Client: The target is arsenate reductase from Pseudomonadota. The site mixes arginine-rich loops with polar helix side chains and a few greasy ones, so a binder must deal with charge, hydrogen bonding and nonpolar surface side by side.

The target sequence is: MPTTIYHNPRCSKSRETLALLQQHGVTPDVVLYLENPPSRTRLKELLKALGMKSRDILRTKEKEYEDLGLADAKLSETALLDAIAAHPRLLERPIVVVGERAVIGRPPENVLALLGDAKPS

The starting minibinder is: SPLAELGHRLYDVLLREYMRETKRFSRRIRRLRREGSGAALREARRAERAWRRFLRRAFRKYQAASRLAEAGDED

Predicted starting complex, target first:
Amino acid sequence: MPTTIYHNPRCSKSRETLALLQQHGVTPDVVLYLENPPSRTRLKELLKALGMKSRDILRTKEKEYEDLGLADAKLSETALLDAIAAHPRLLERPIVVVGERAVIGRPPENVLALLGDAKPS
Amino acid sequence: SPLAELGHRLYDVLLREYMRETKRFSRRIRRLRREGSGAALREARRAERAWRRFLRRAFRKYQAASRLAEAGDED
């Protein structure tokens, strides 16, 4: 089953998540999203797969968050996604996608929920 | 620090190799499976075994480079 990781090599959680996938025999496609930023359309797909909204994947510690005034609650989803597409440092990472499902690998072990027969509990 | 920079540079080299080899492997496997002959399917199985060996050998290098890089990481 195809797996994709939106990866930042400078982030330890992102590297740990990729390593954990590899340890479980998964060969993910790697998207270096700082070099190849996801479009607004791709970001909408990621949010749907995550079950999340734009503010759930928005890094508020980045200088761009302050500079662009993104704390304003009146900003639309579209405006926030456009900001992330134009300023990909704003994107939380890593995001791992398997089929129609995704998780944020924080902690990295979150990806294990995507990888197989989770036993019912 | 100079060690963290080395760790990031090593990790980048290894990562780019992984990305290239994964794409080559995927294209090769898709082509062989589309051909579907007995010979093509045997070659696909050999390629998959070689790929798994490649990943096992590279894994320790990835972890070592990642540990060196940690001091220079982004939050």
């Amino acid at each position: 089953m195809p797996t994709t990781i939106y990866h930042n090599p400078r982030c330890s959680k992102s590297r740990e998540t990729l390593a954990l996938l590899q340890q479980h025999g998964v060969t993910p496609d790697v998207v270096l999203y700082l070099e190849n930023p996801p479009s607004r359309t791709r970001l909408k797909e990621l949010l749907k797969a995550l079950g999340m909204k734009s503010r759930d994947i928005l890094r508020t510690k980045e200088k761009e968050y302050e500079d662009l005034g993104l704390a304003d609650a009146k900003l639309s989803e579209t405006a926030l996604l456009d900001a992330i597409a134009a300023h990909p440092r704003l994107l939380e990472r890593p995001i791992v996608v398997v089929g129609e499902r995704a998780v944020i690998g924080r902690p990295p072990e979150n990806v294990l929920a995507l990888l197989g027969d989770a036993k019912p509990s | 620090s100079p060690l963290a920079e080395l760790g990031h540079r090593l990790y980048d080299v290894l990562l780019r190799e992984y990305m290239r080899e994964t794409k080559r492997f995927s294209r090769r496997i898709r082509r062989l499976r589309r051909e579907g002959s007995g010979a093509a399917l045997r070659e696909a199985r050999r390629a998959e075994r070689a790929w798994r060996r490649f990943l096992r050998r590279a894994f320790r290098k990835y972890q070592a480079a990642s540990r060196l890089a940690e001091a220079g990481d982004e939050d």

Consultant: However reasonable they sound, the structures and binding effects we discuss are all computed, not measured. Each step starts from the best design so far.

Client: What does Asp73→Asn + Glu74→Leu do in the binder's tail loop?

Consultant: It underperforms in silico and is dropped. Asp73 forms a salt bridge with target Arg15, Glu74 hydrogen-bonds to target Asn8 and the Arg10 backbone, and both lie against Arg10. Neither new residue keeps a steady contact. Losing negative charge beside these arginines probably hurts, though the replacements cannot be judged separately.

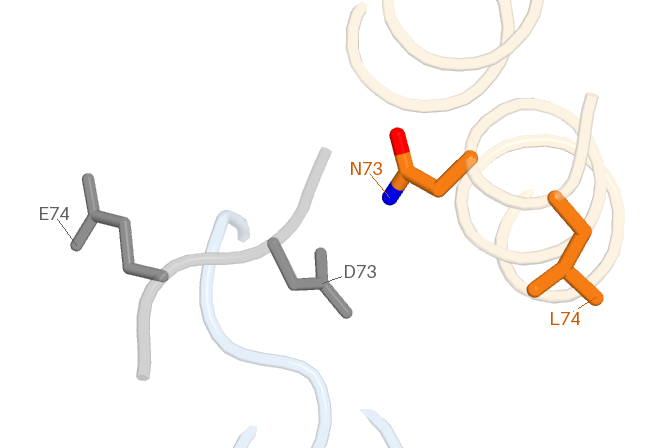
Asp73→Asn + Glu74→Leu, with the old binder laid onto the new pose; old side chains are gray, new ones orange, and target residues, when near enough to draw, blue. The close-ups each come from a single predicted structure, whose polar contacts are dashed; some don't hold up in repeat predictions, and the text doesn't count them.

Client: And Leu55→Tyr in the binder's second helix?

Consultant: That comes out behind in the prediction, so leucine stays. Leu55 only grazes target Thr27, whereas tyrosine rests on target Gln22 and hydrogen-bonds to its backbone. Binder Asp75 loses a backbone hydrogen bond to target Arg93, but the local contacts do not explain the decline.

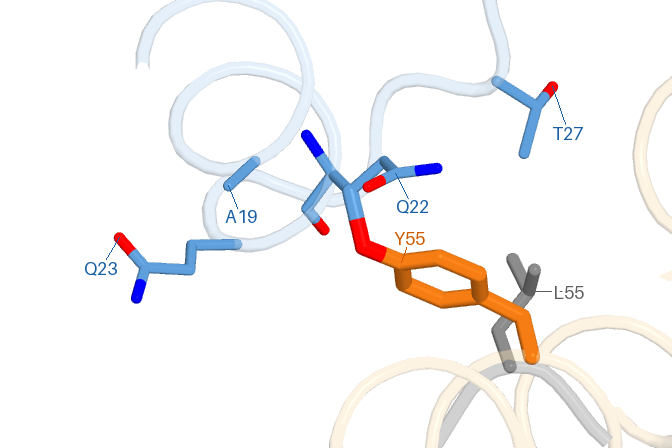
Leu55→Tyr beside target Ala19, Gln22, Gln23 and Thr27.

Client: What about Tyr18→Thr in the first helix?

Consultant: It is predicted to be severely damaging. Tyr18 covers target Thr27 and Val30 and hydrogen-bonds to the backbone of target Pro28. Threonine holds none of these, and binder Leu15 also comes off target His7 and Val30. A short side chain apparently cannot span this patch.

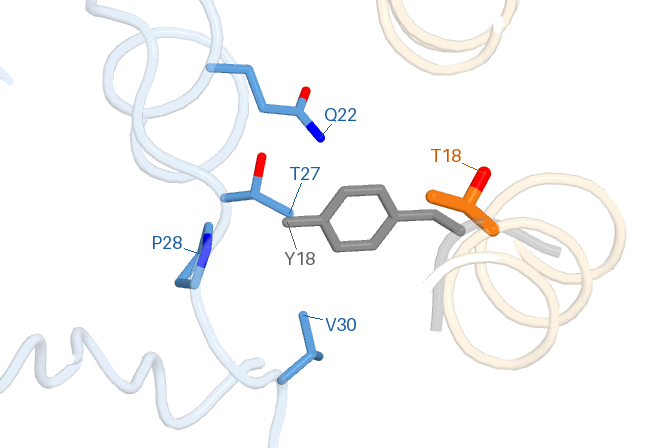
Tyr18→Thr with target Gln22, Thr27, Pro28 and Val30.

Client: How does Asp73→Tyr fare in the tail?

Consultant: It underperforms in silico. Aspartate's salt bridge to target Arg15 and its contact with target Arg10 disappear, and the ring finds no lasting partner. As a lone replacement, it suggests that an acid is useful here.

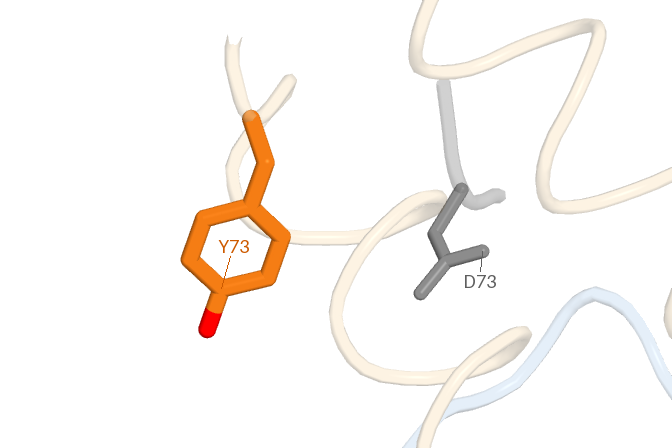
Asp73→Tyr, with the old binder superimposed on the new pose.

Client: What happens with His8→Leu + Tyr11→Phe in the first helix?

Consultant: The pair comes out far behind in the prediction. Leu8 keeps histidine's contact with target Arg10 and adds target Pro9. Phe11 still meets target Arg15, but loses tyrosine's hydrogen bond to target His7 and its packing against His7 and Pro9, and the binder shifts. The missing hydroxyl is a plausible cause, though this step does not isolate it.

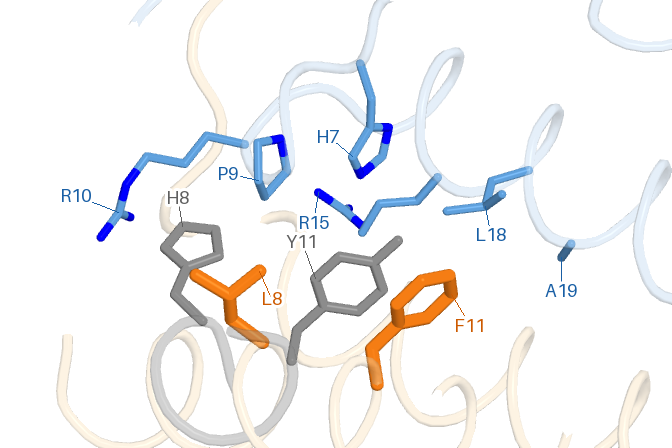
His8→Leu + Tyr11→Phe near target His7, Pro9, Arg10 and Arg15.

Client: And Arg16→Lys, on the same helix?

Consultant: Lysine is predicted to be tolerated, without a gain, so it is not adopted. Binder Arg16 makes a salt bridge with target Glu35, while lysine, despite its matching charge, makes no steady contact.

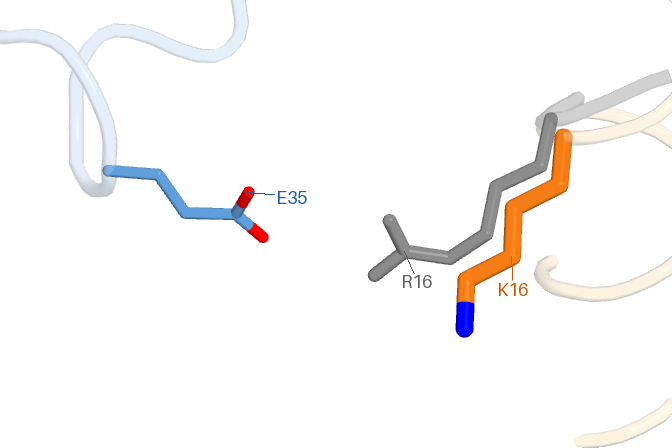
Arg16→Lys with target Glu35.

Client: What about Arg16→Ala?

Consultant: It comes out about level in the prediction, and arginine stays. Alanine gives up both the charge and the bridge to target Glu35, while binder Tyr18 picks up target Gln22. Both replacements imply that the bridge contributes little, as is common when water competes for charged groups.

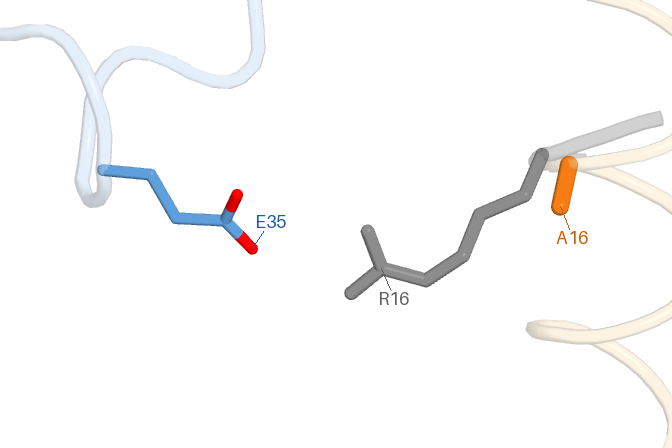
Arg16→Ala with target Glu35.

Client: How about Phe59→Leu + Asp73→Glu, in the second helix and tail?

Consultant: The combination performs about equally in silico and is not kept. Leucine preserves the ring's contacts with target Ala19 and Gln23 and adds Gln22. Glutamate retains the bridge to target Arg15, leaning on target Ser12 instead of Arg10. Keeping one position greasy and the other acidic may be enough.

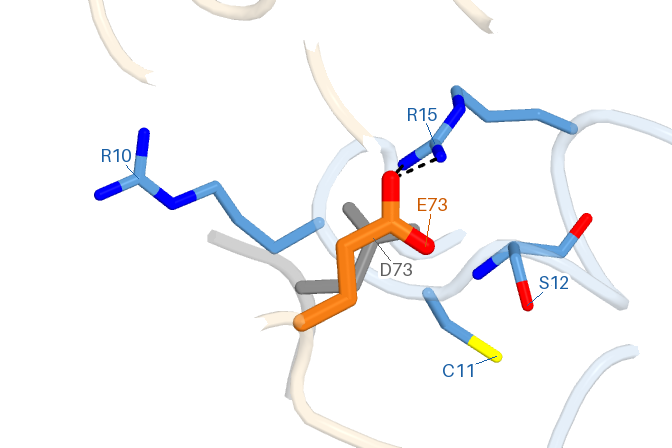
Asp73→Glu among target Arg10, Cys11, Ser12 and Arg15.

Client: What does Ser66→Val do in the second helix?

Consultant: It underperforms badly in silico. Ser66 sits against target Arg15 and hydrogen-bonds to it through both side chain and backbone. Valine hardly reaches that arginine, and binder Tyr11, Tyr18 and Phe59 each lose some packing. A small hydroxyl-bearing residue seems to help seat both helices.

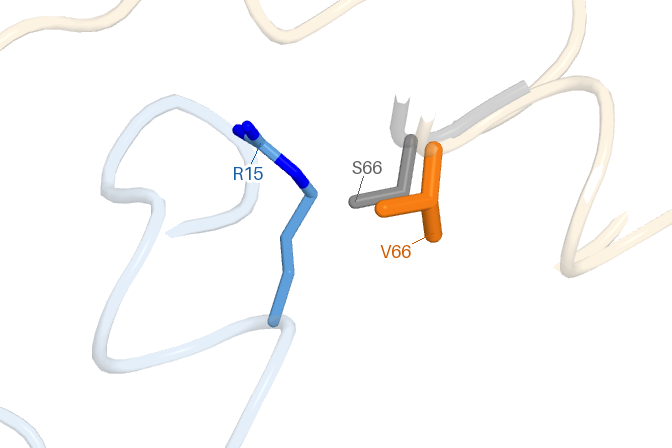
Ser66→Val beside target Arg15.

Client: And Thr22→Ser + Trp51→Phe, one on each helix?

Consultant: This pair comes out ahead in the prediction, and both are carried forward. The old residues each touch target Thr27, tryptophan also through a hydrogen bond. Phe51 keeps only the packing, and Ser22 just brushes Thr27. Meanwhile binder Asp75 trades backbone hydrogen bonds to target Arg59 and Arg93 for contact with target Cys11 and hydrogen bonds to Ser12. That rearrangement may explain the gain, but neither replacement can take individual credit.

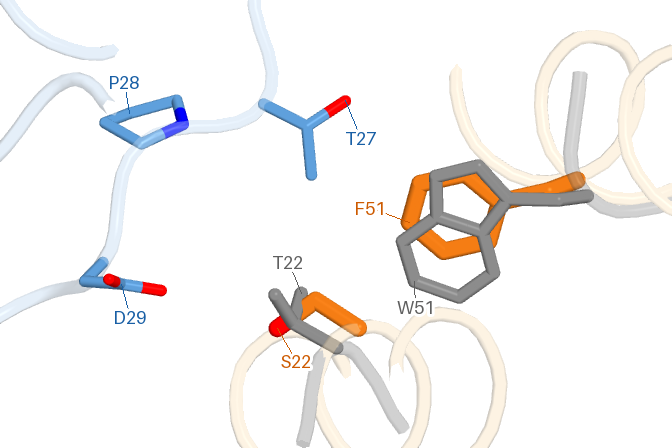
Thr22→Ser + Trp51→Phe near target Thr27, Pro28 and Asp29.

Client: What about Asp73→Tyr + Asp75→Tyr in the tail?

Consultant: Together they are predicted to be highly damaging. Tyr73 loses the bridge to target Arg15 and only skims Arg10. Tyr75 loses aspartate's contacts with target Cys11 and Ser12 and a salt bridge to Arg93. Binder Glu74 also lets go of target Arg10. Neutral rings look poorly suited to this positive region.

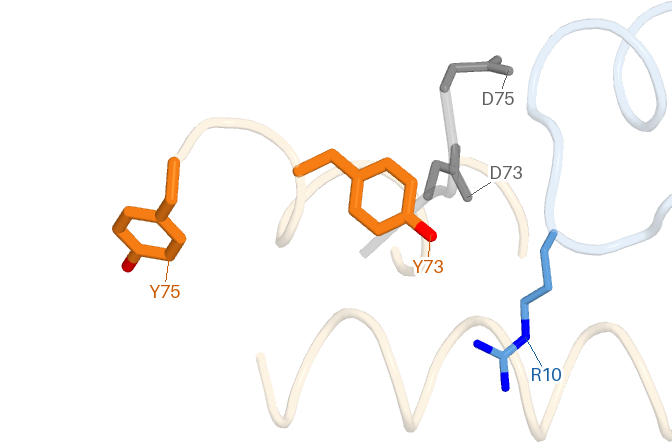
Asp73→Tyr + Asp75→Tyr near target Arg10, with the old binder laid onto the new pose.

Client: How does Tyr62→Gln fare in the second helix?

Consultant: It outperforms the best design so far in silico and is kept. By now Tyr62 makes only glancing contact with target Gln22, whereas glutamine hydrogen-bonds to it, so the flexible amide probably fits better. Elsewhere, binder Phe59 reaches Gln22 and binder Glu5 bridges to target Arg10, although some packing is lost, including binder Phe51 against target Thr27.

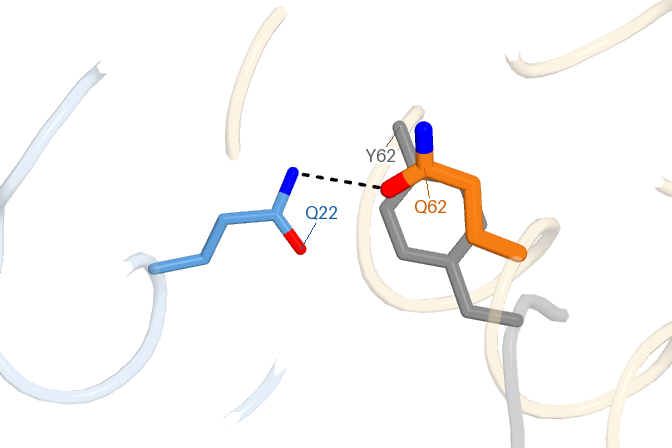
Tyr62→Gln beside target Gln22.

Client: And Pro2→Arg, at the start of the first helix?

Consultant: The prediction is essentially unchanged, so proline stays. Neither residue holds on to the target. The bridge from binder Glu5 to target Arg10 disappears, which suggests it is dispensable.

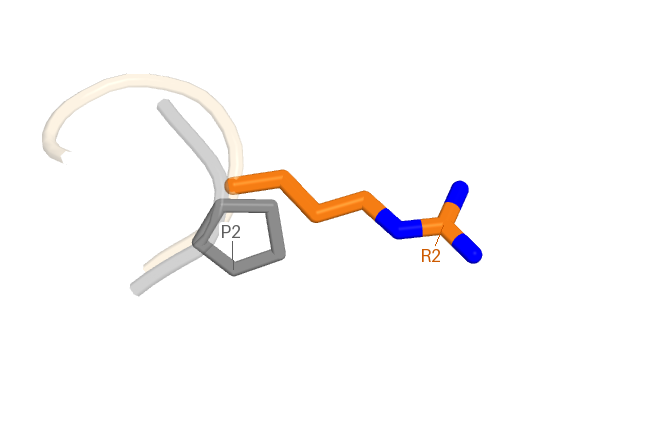
Pro2→Arg, with no target residue near enough to draw.

Client: What does Tyr11→Thr do further along that helix?

Consultant: It comes out behind in the prediction. Threonine loses the hydrogen bond to target His7 and scarcely meets target Pro9 and Arg15, where the ring rests. Binder Gln62 also loses its bond to target Gln22. Along with the earlier phenylalanine variant, this suggests that both tyrosine's reach and its hydroxyl matter.

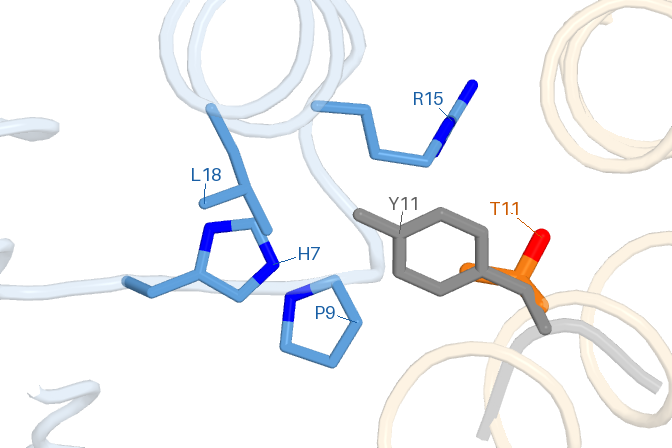
Tyr11→Thr with target His7, Pro9, Arg15 and Leu18.

Client: What about Tyr18→Phe + Ala71→Gly, in the first helix and tail?

Consultant: The pair is predicted to be advantageous, and both are carried forward. Phe18 gives up the hydrogen bond to target Pro28 but keeps target Thr27 and Val30 and adds Gln22, so the ring seems to matter more than the hydroxyl. Position 71 has no steady contact either way, yet glycine may help the tail settle: binder Glu74 and Asp75 gain hydrogen bonds to target Arg93 and Ser12, respectively, and binder Glu70 no longer sits near the like-charged target Glu16. Either replacement could be responsible.

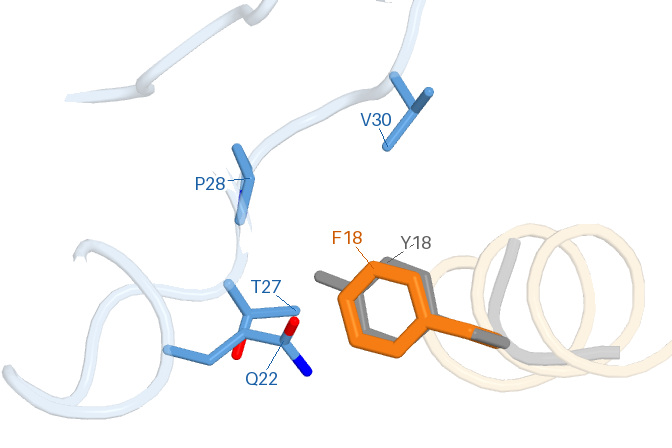
Tyr18→Phe with target Gln22, Thr27, Pro28 and Val30.

Client: And Met19→Arg + Leu55→Ile, one on each helix?

Consultant: That design underperforms by a wide margin in silico. Met19 lies on target Val30 and Leu32, while arginine finds no stable contact. Ile55 loses leucine's faint touch on target Thr27. The binder shifts, and its Phe59 leaves target Ala19 and Gln23. Placing charge at a hydrophobic patch is the likelier cause, though it is not isolated.

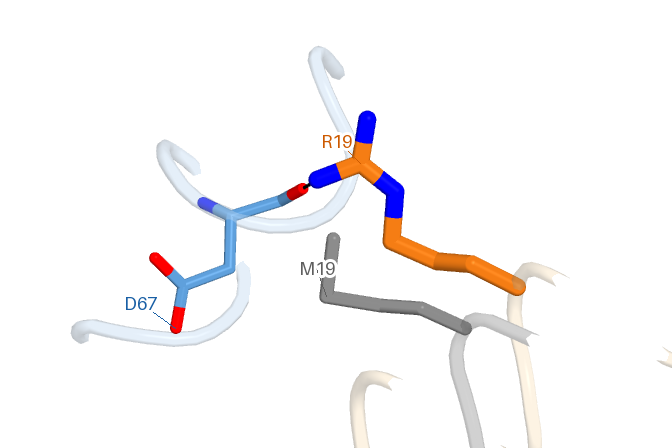
Met19→Arg with target Asp67, the old binder superimposed on the new pose.

Client: How does Phe18→Tyr + Leu55→Thr fare, again across both helices?

Consultant: It comes out behind in the prediction and is not kept. Tyr18 regains the backbone bond to target Pro28 and holds Val30, but loses Gln22 and Thr27. Thr55 now rests on those two target residues, where leucine only grazes Thr27. This fits a preference for phenylalanine at binder position 18, although threonine may share the blame.

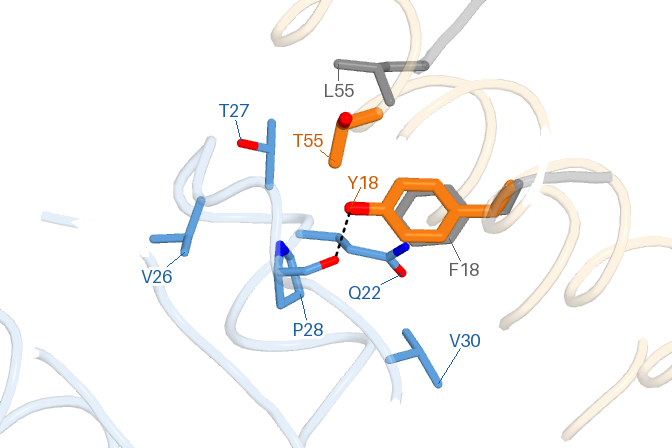
Phe18→Tyr + Leu55→Thr near target Gln22, Thr27, Pro28 and Val30.

Client: Which design is best overall?

Consultant: The one carrying Tyr18→Phe + Thr22→Ser + Trp51→Phe + Tyr62→Gln + Ala71→Gly. It far outperforms the start in silico, and its interface is predicted with confidence.

Its sequence is: SPLAELGHRLYDVLLREFMRESKRFSRRIRRLRREGSGAALREARRAERAFRRFLRRAFRKQQAASRLAEGGDED

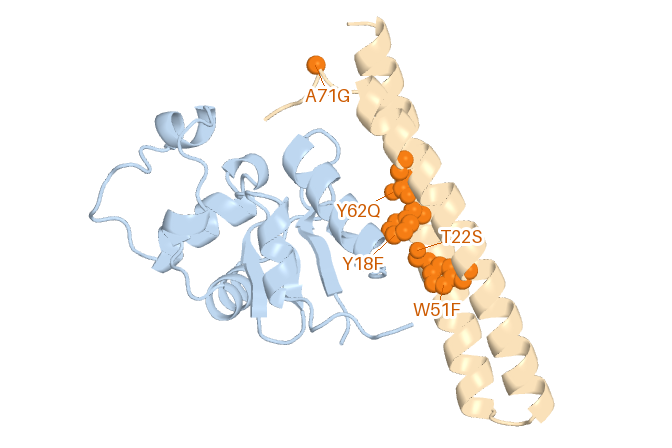
The whole final complex, with the target pale blue, the binder pale orange and the side chains that differ from the start as orange spheres.

Client: So what does this target want from a binder?

Consultant: On the binder's first helix, the predictions favor tyrosine at 11, reaching target His7; an aromatic ring at 18, probably best as phenylalanine, over target Thr27 and Val30; and a nonpolar residue such as methionine at 19, against target Val30 and Leu32. On the second helix, they favor a hydrophobe at 59, glutamine at 62 for target Gln22, and serine at 66 for target Arg15. In the tail, they favor acids at 73 to 75, facing target Arg10, Ser12, Arg15 and Arg93, with the clearest evidence at 73.

Binder positions 2 and 16 appear forgiving. The predictions argue against neutralizing the tail, shrinking the rings at 11 or 18, or putting valine at 66 or tyrosine at 55, and, less certainly, against removing the hydroxyl at 11 or introducing charge at 19.